A phenylalanine on a strand of the target, an M24 family metallopeptidase from an unclassified Paenibacillus, lies against the first helix of the starting 69-residue minibinder. All structures and binding effects described here are computed predictions, not experimental measurements.

Target sequence: MASGIRSSYPHGEASHKEIERGDTVILDFGATYEGYVSDITRTIAVGQPDSRLDDSYYLVLEAQKAGLRAIRSGMKSKELDSIIRAPFIREGMNAHFTHGAGHSIGLDIHEAPYISSRSEHKFAEHTIMTIEPGLYFQGVGGVRIEDDVLVKSEDNCTLSKSPKSDLLVLPFY

Starting binder sequence: MEEQMEILAEALDDFVEKLLAYLSGDDDVDVGLTEEEVEDLMRNAGSATVTPPAGDILISLWVRVEVVN

A model of the two together, with the target as the first chain:
Amino acid sequence: MASGIRSSYPHGEASHKEIERGDTVILDFGATYEGYVSDITRTIAVGQPDSRLDDSYYLVLEAQKAGLRAIRSGMKSKELDSIIRAPFIREGMNAHFTHGAGHSIGLDIHEAPYISSRSEHKFAEHTIMTIEPGLYFQGVGGVRIEDDVLVKSEDNCTLSKSPKSDLLVLPFY
Amino acid sequence: MEEQMEILAEALDDFVEKLLAYLSGDDDVDVGLTEEEVEDLMRNAGSATVTPPAGDILISLWVRVEVVN
Repeated sequence: MASGIRSSYPHGEASHKEIERGDTVILDFGATYEGYVSDITRTIAVGQPDSRLDDSYYLVLEAQKAGLRAIRSGMKSKELDSIIRAPFIREGMNAHFTHGAGHSIGLDIHEAPYISSRSEHKFAEHTIMTIEPGLYFQGVGGVRIEDDVLVKSEDNCTLSKSPKSDLLVLPFY
Repeated sequence: MEEQMEILAEALDDFVEKLLAYLSGDDDVDVGLTEEEVEDLMRNAGSATVTPPAGDILISLWVRVEVVN
């Protein structure tokens, strides 16, 4: 395990909110092996969520899948950012996407390059990138979906296969 | 790098599957966390680190729960 990993991830990003009926819950999974780091995020709901969160799940999924399909060697970071944001812009939701769409991952959990609207960086073959759009509504909740993708010259390979096609709704007791 | 990342993704997929099955009511799945640890993780939107079971792969696993306020 990398030094300081627990203090870097749990401290900085845990919400510490008691989960209530109708919440979406963002599960951010990580692992290390031989100094390498990988990351998967899935969003579930505890009880039937507000329709805005339910709709946002499928919009985030659309954006995330668009990014996964599009990424290629030689593509500029800003071009990929635009592709990922397009569904959010179409639905008037882009202001609710408040972080970067992804970054390189490998020996560090956050490595350059980053997916950014301003970056002219071109993705290199054999780079592994996260693609992790999200939508957040203060006082209501949020959604994020993340996978790692291996960049290839003419295609790419999504490394994580955990189901995401439907919002999993847990029973609220 | 690619080999290690493939191993990591497979381990993460397995961990995701187990946790979601457990949260959905499958009490027989071994997530690598105690019932109390899962309850605390979910109740307080916290985090947990899983010690890998004794086995063939030396992988560190963790999960963080995030709820937007």

The binder's first helix runs across target F29, Y33 and Y36 and reaches the loop around target S162, while its second strand lies near target I26 and L27. Each mutant is compared with the parent sequence, meaning the best design so far. Residues belong to the binder unless marked as the target's.

## Mutant 1

Predicted binding after A45->V + L61->P + V67->M is greatly reduced. M67 takes over from position 45 in touching target K17, and P61 reaches target F29, but R43 loses its backbone hydrogen bond to target I19. Proline lacks an amide hydrogen and may disturb the second strand.

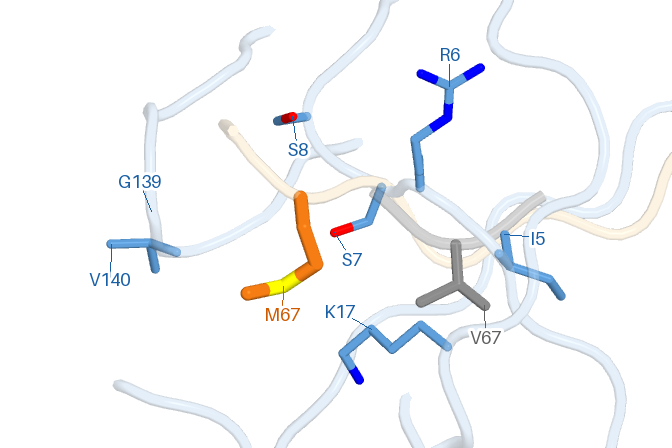
V67->M near target S7 and K17, with the old binder overlaid on the new pose, the old side chain gray, the new one orange and target residues blue. Only one of the repeated predictions is pictured each time, with dashes for its possible hydrogen bonds; a bond that most other predictions lack is treated as absent in the text.

## Mutant 2

Grafting V65->Y + N69->Q onto the parent sequence loosens its predicted grip. Y65 adds target K17 and V25 to its contact with target I19, and Q69 forms a backbone hydrogen bond to target Q138. However, the binder shifts and R43 loses its backbone bond, suggesting that the larger ring is awkward to accommodate.

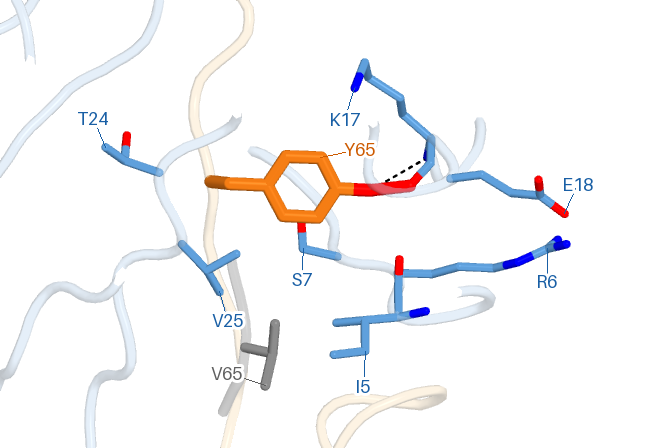
V65->Y near target K17 and V25, with the old binder overlaid on the new pose.

## Mutant 3

For the L20->Q + R43->E variant, computed binding strength shrinks. Q20 still meets target L168, but a polar amide probably suits that leucine less well. E43 gives up the backbone bond to target I19 and only grazes target E18, which shares its charge.

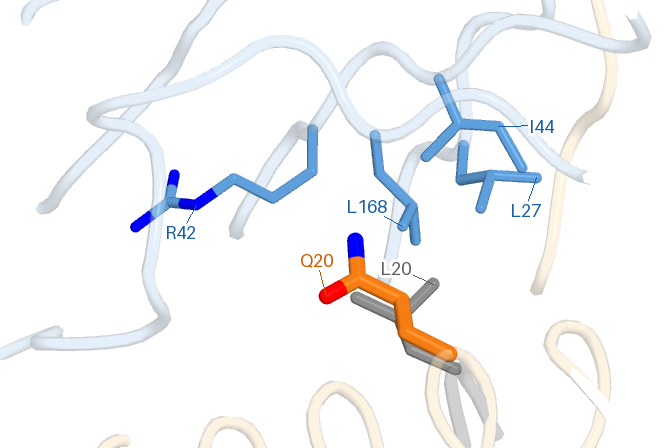
L20->Q among target L27, R42, I44 and L168.

## Mutant 4

Modelled binding after L23->V + L58->Y is reduced. V23 keeps the contact with target L170, and position 58 goes from brushing target T32 to a backbone hydrogen bond with it. These contacts do not explain the decline.

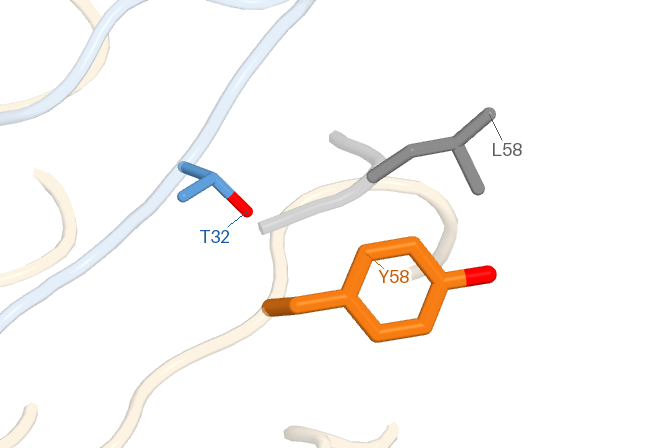
L58->Y beside target T32, with the old binder overlaid on the new pose.

## Mutant 5

Adding A9->Y + L19->Q weakens the predicted hold on the target. The tyrosine extends beyond target L159 to target S38 and S160 and hydrogen-bonds to target D148, but E2 loses its hold on target H126 and L150. The bulky ring may displace the start of the helix, while Q19 sets a polar group against target F29.

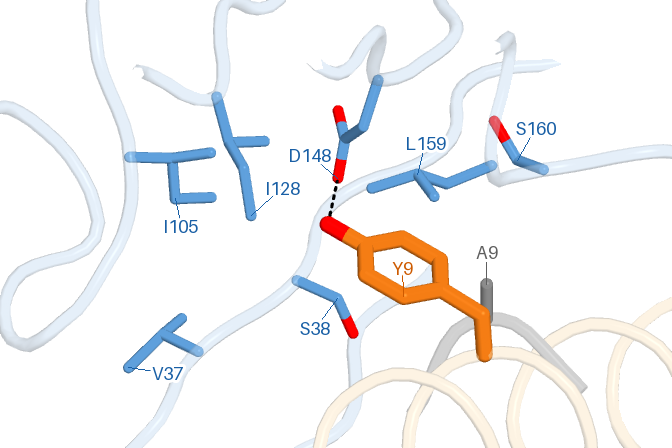
A9->Y among target S38, D148, L159 and S160.

## Mutant 6

For the E2->A + L19->A + E66->T variant, predicted binding strength persists at about the parent's level. A2 trades target H126 and L150 for target Y36, A19 still touches target F29, and T66 gains a backbone bond to target I26. The E2 hydrogen bond appears dispensable, although gains may mask its loss.

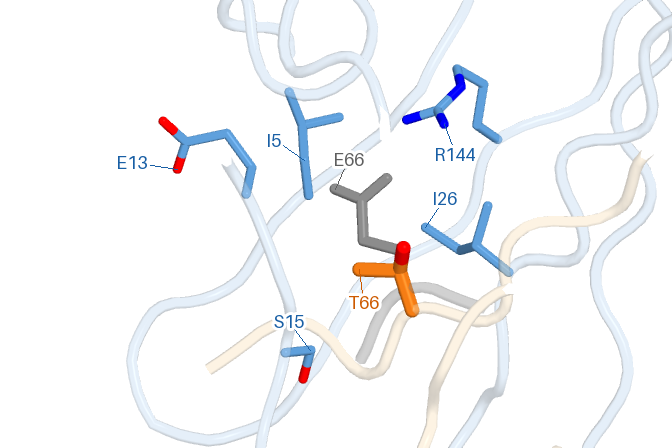
E66->T near target I26 and R144.

## Mutant 7

Expected binding after V16->R + R64->L + V67->Y is reduced. L64 removes a like charge near target R144 and bonds to the backbone of target D28, while Y67 lies against target K17 and V25. R16 hydrogen-bonds to target S162 but brings a positive charge beside target R42, a possible cost. R43 also loses its backbone bond.

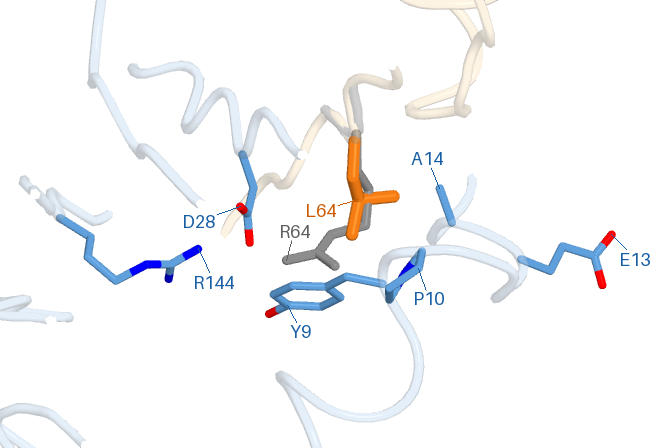
R64->L near target A14, D28 and R144.

## Mutant 8

Grafting F15->K + V63->W onto the parent sequence greatly loosens its modelled grip. K15 abandons target F29, and W63 only skims target L27, against which valine rests. Losing nonpolar packing from both helix and strand plausibly accounts for the drop.

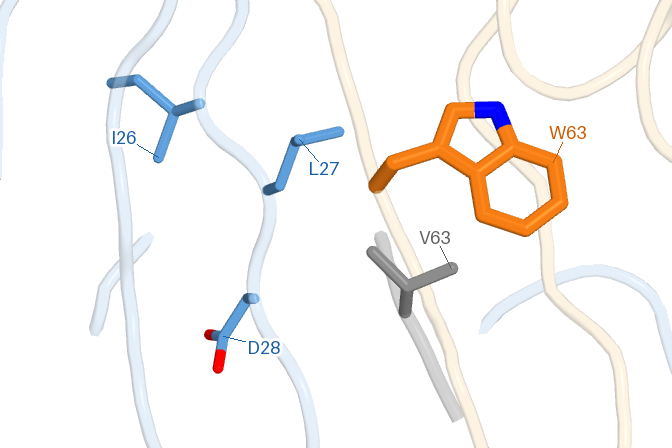
V63->W beside target I26, L27 and D28, with the old binder overlaid on the new pose.

## Mutant 9

For the S60->K + E66->Y variant, predicted binding strength grows, and this becomes the parent sequence. Position 60, previously just brushing target G30, makes a backbone hydrogen bond with target T32. Y66 keeps its packing on target I26, bonds to that residue's backbone and reaches target P10. Together they may secure both ends of the strand. T66 makes the same bond in mutant 6 without a net gain, so the ring or K60 may supply the difference.

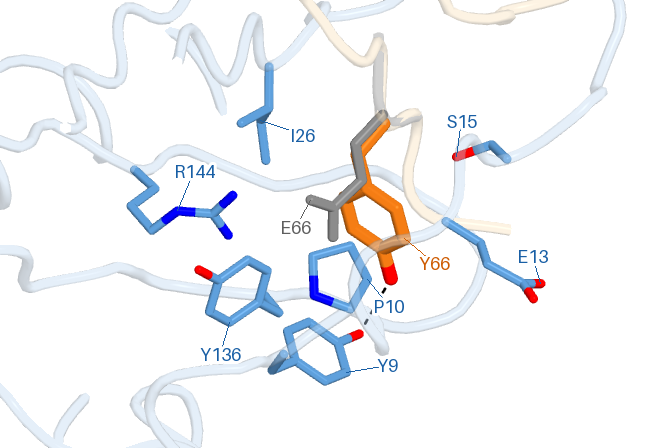
E66->Y among target P10, I26 and R144.

## Mutant 10

Computed binding after I7->T + L8->V + K60->R is essentially unchanged. T7 stays on target Y33, and the shorter V8 keeps leucine's neighbors except target V37. R60 preserves the bond to target T32, which uses only backbone atoms.

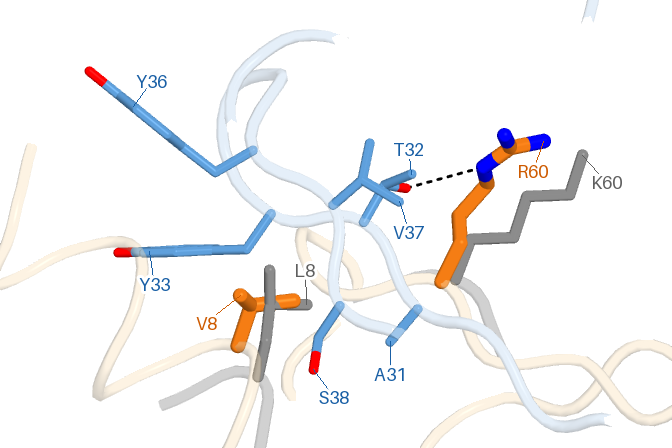
L8->V and K60->R near target T32, Y33 and Y36.

## Mutant 11

Introducing Q4->L + M5->L + I59->K loosens the predicted grip. L4 cannot hydrogen-bond to target E34, and K59 exchanges packing on target Y33 for a backbone bond to target T32. L5 retains target Y36 and I128 but loses target V37, S38, I105 and G106, suggesting that methionine's longer, flexible chain fits better.

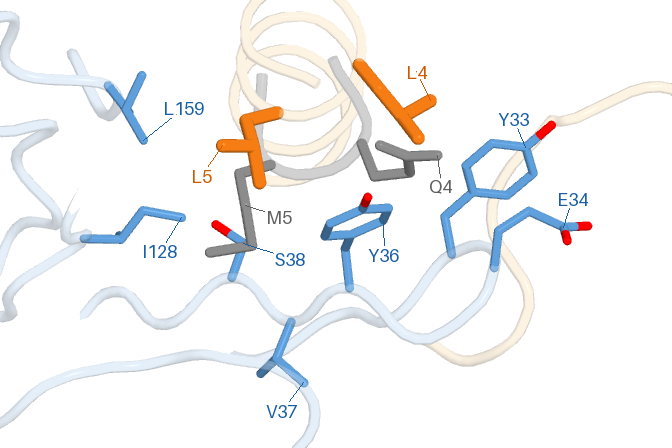
M5->L and Q4->L near target E34, Y36 and I128.

## Mutant 12

For the L12->F + V65->E + V67->I variant, modelled binding strength shrinks sharply. F12 keeps most of leucine's contacts around target F29 and I40, but the binder shifts. Positions 65 and 67 both let go, losing backbone bonds to target S15 and packing on target L27 and I19. Glutamate probably suits this nonpolar patch poorly, and a new salt bridge from R64 to target D28 does not compensate.

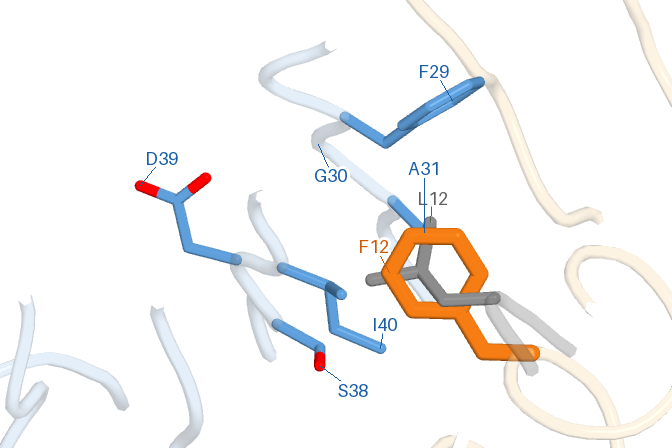
L12->F among target F29, A31, S38 and I40.

## Mutant 13

Predicted binding after L8->H + N44->K + V67->L is greatly reduced. H8 keeps leucine's neighbors and hydrogen-bonds to the backbone of target Y36, but burying its polar ring may be costly. K44 loses a backbone bond to target K17, and L67 loses one to target S15.

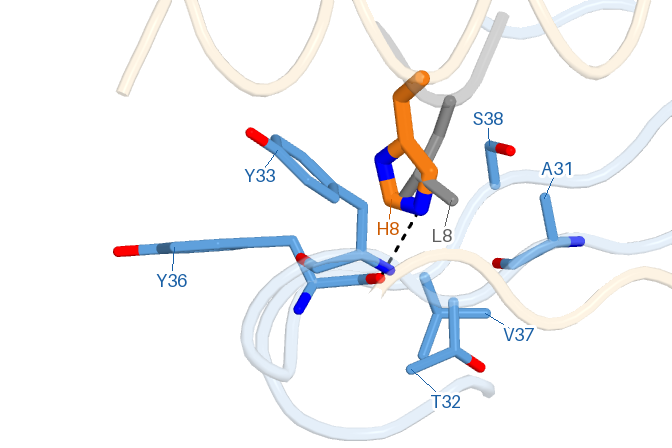
L8->H among target A31, Y33, Y36 and S38.

## Mutant 14

Grafting I57->K + W62->S onto the parent sequence leaves its predicted grip about the same. K57 settles closer against target Y33. S62 sheds tryptophan's packing on target G30, A31, T32 and V37 but keeps the backbone bond to target G30, suggesting that strand pairing matters more here than the ring.

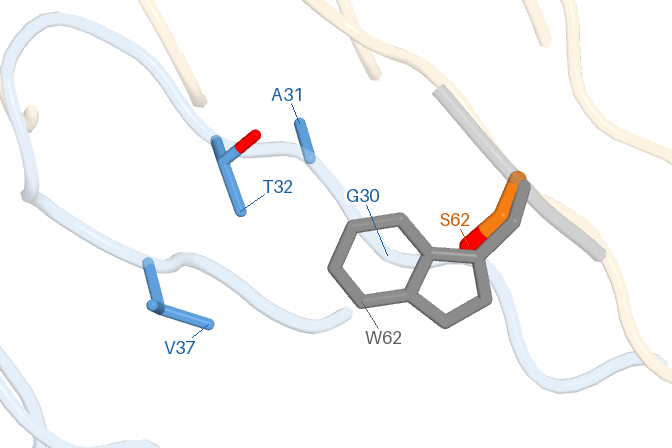
W62->S beside target G30, A31, T32 and V37.

## Mutant 15

For the R64->N + V65->W + Y66->L variant, expected binding strength shrinks steeply. The backbone partner of position 64 moves from target D28 to target I26, and that of position 65 from target S15 to target G4. L66 finds new packing, including target I5 and Y136, but loses its bond to target I26. The strand appears to slip out of register, perhaps to make room for tryptophan.

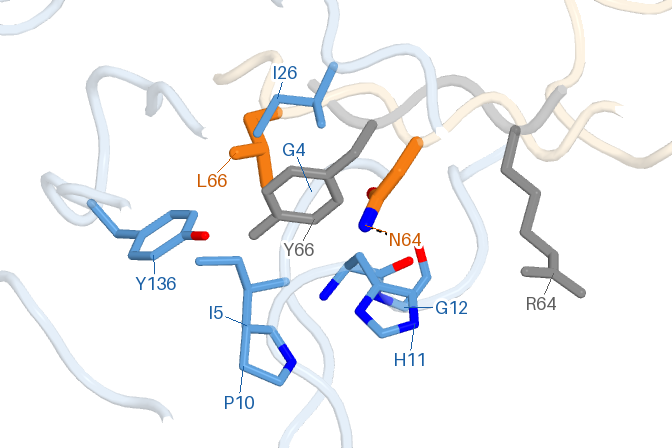
Y66->L and R64->N near target I5, I26 and Y136, with the old binder overlaid on the new pose.

## Mutant 16

Modelled binding after T49->S + K60->R is essentially unchanged. Position 49 has no lasting target contact with either residue, and R60 again keeps the backbone bond to target T32. Lysine and arginine seem interchangeable here.

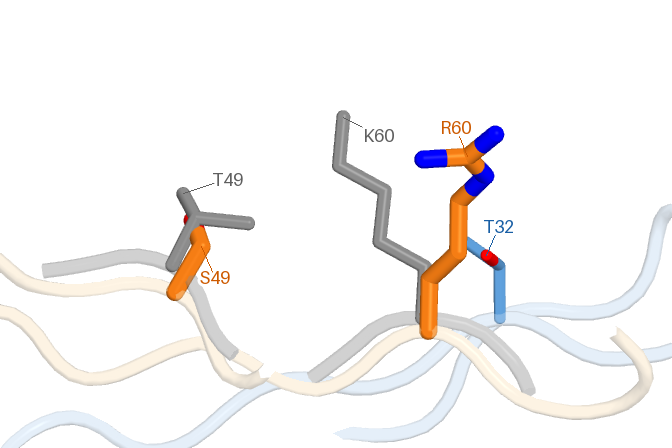
K60->R and T49->S, drawn with target T32.

## Mutant 17

Grafting Q4->E + L19->F + L58->P onto the parent sequence improves its predicted grip, and all three replacements are kept. F19 spans target L27 as well as target F29, and P58 now rests against target Y33. E4 stays on target Y33 and Y36 but loses the hydrogen bond to target E34. The added nonpolar packing plausibly outweighs that loss, although no replacement is tested alone.

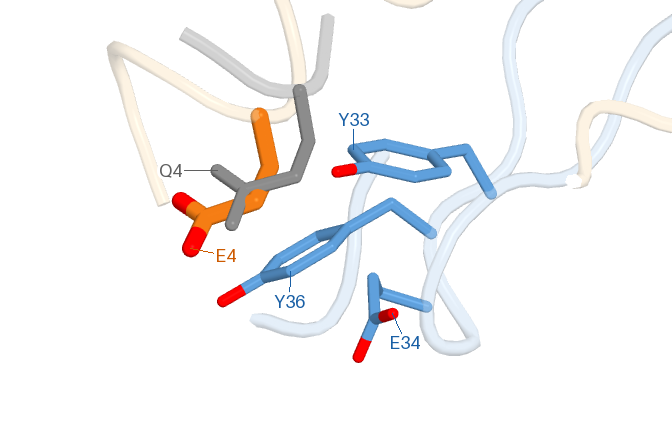
Q4->E beside target Y33, E34 and Y36.

## The resulting design

Mutant 17 is the best design overall, carrying Q4->E + L19->F + L58->P + S60->K + E66->Y. It is predicted to bind far better than the starting binder, with a confidently modelled interface.

Final binder sequence: MEEEMEILAEALDDFVEKFLAYLSGDDDVDVGLTEEEVEDLMRNAGSATVTPPAGDIPIKLWVRVYVVN

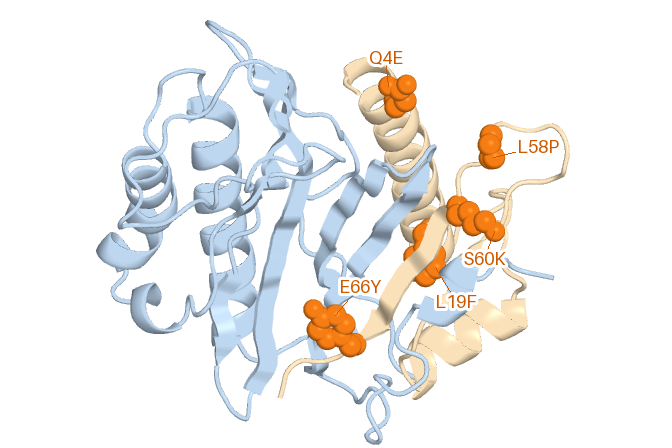
The whole final complex, with the target pale blue, the binder pale orange and side chains that differ from the start as orange spheres.

The predictions favor a nonpolar helix face, with M5 reaching target V37 and I128, leucine or valine at position 8 against target Y33 and Y36, and L12, F15, V16 and F19 around target F29. At the edge of this face, D13 hydrogen-bonds to target K161 and S162, though no mutant tests it.

They also favor a second strand held in register, with positions 60, 62, 64 and 66 bonded to the backbone of target T32, G30, D28 and I26, respectively. Position 60 accepts lysine or arginine and position 62 tolerates serine, while the best design has tyrosine at 66 and compact valines at 63, 65 and 67.

Because the replacements come in groups, the cautions are inferences. The predictions disfavor charged or strongly polar side chains at positions 8, 15, 16 and 20, bulky rings at 9, 63 and 65, proline at 61, and anything larger than valine at 67. Extra contacts offer little when the helix or strand loses its seating to make them.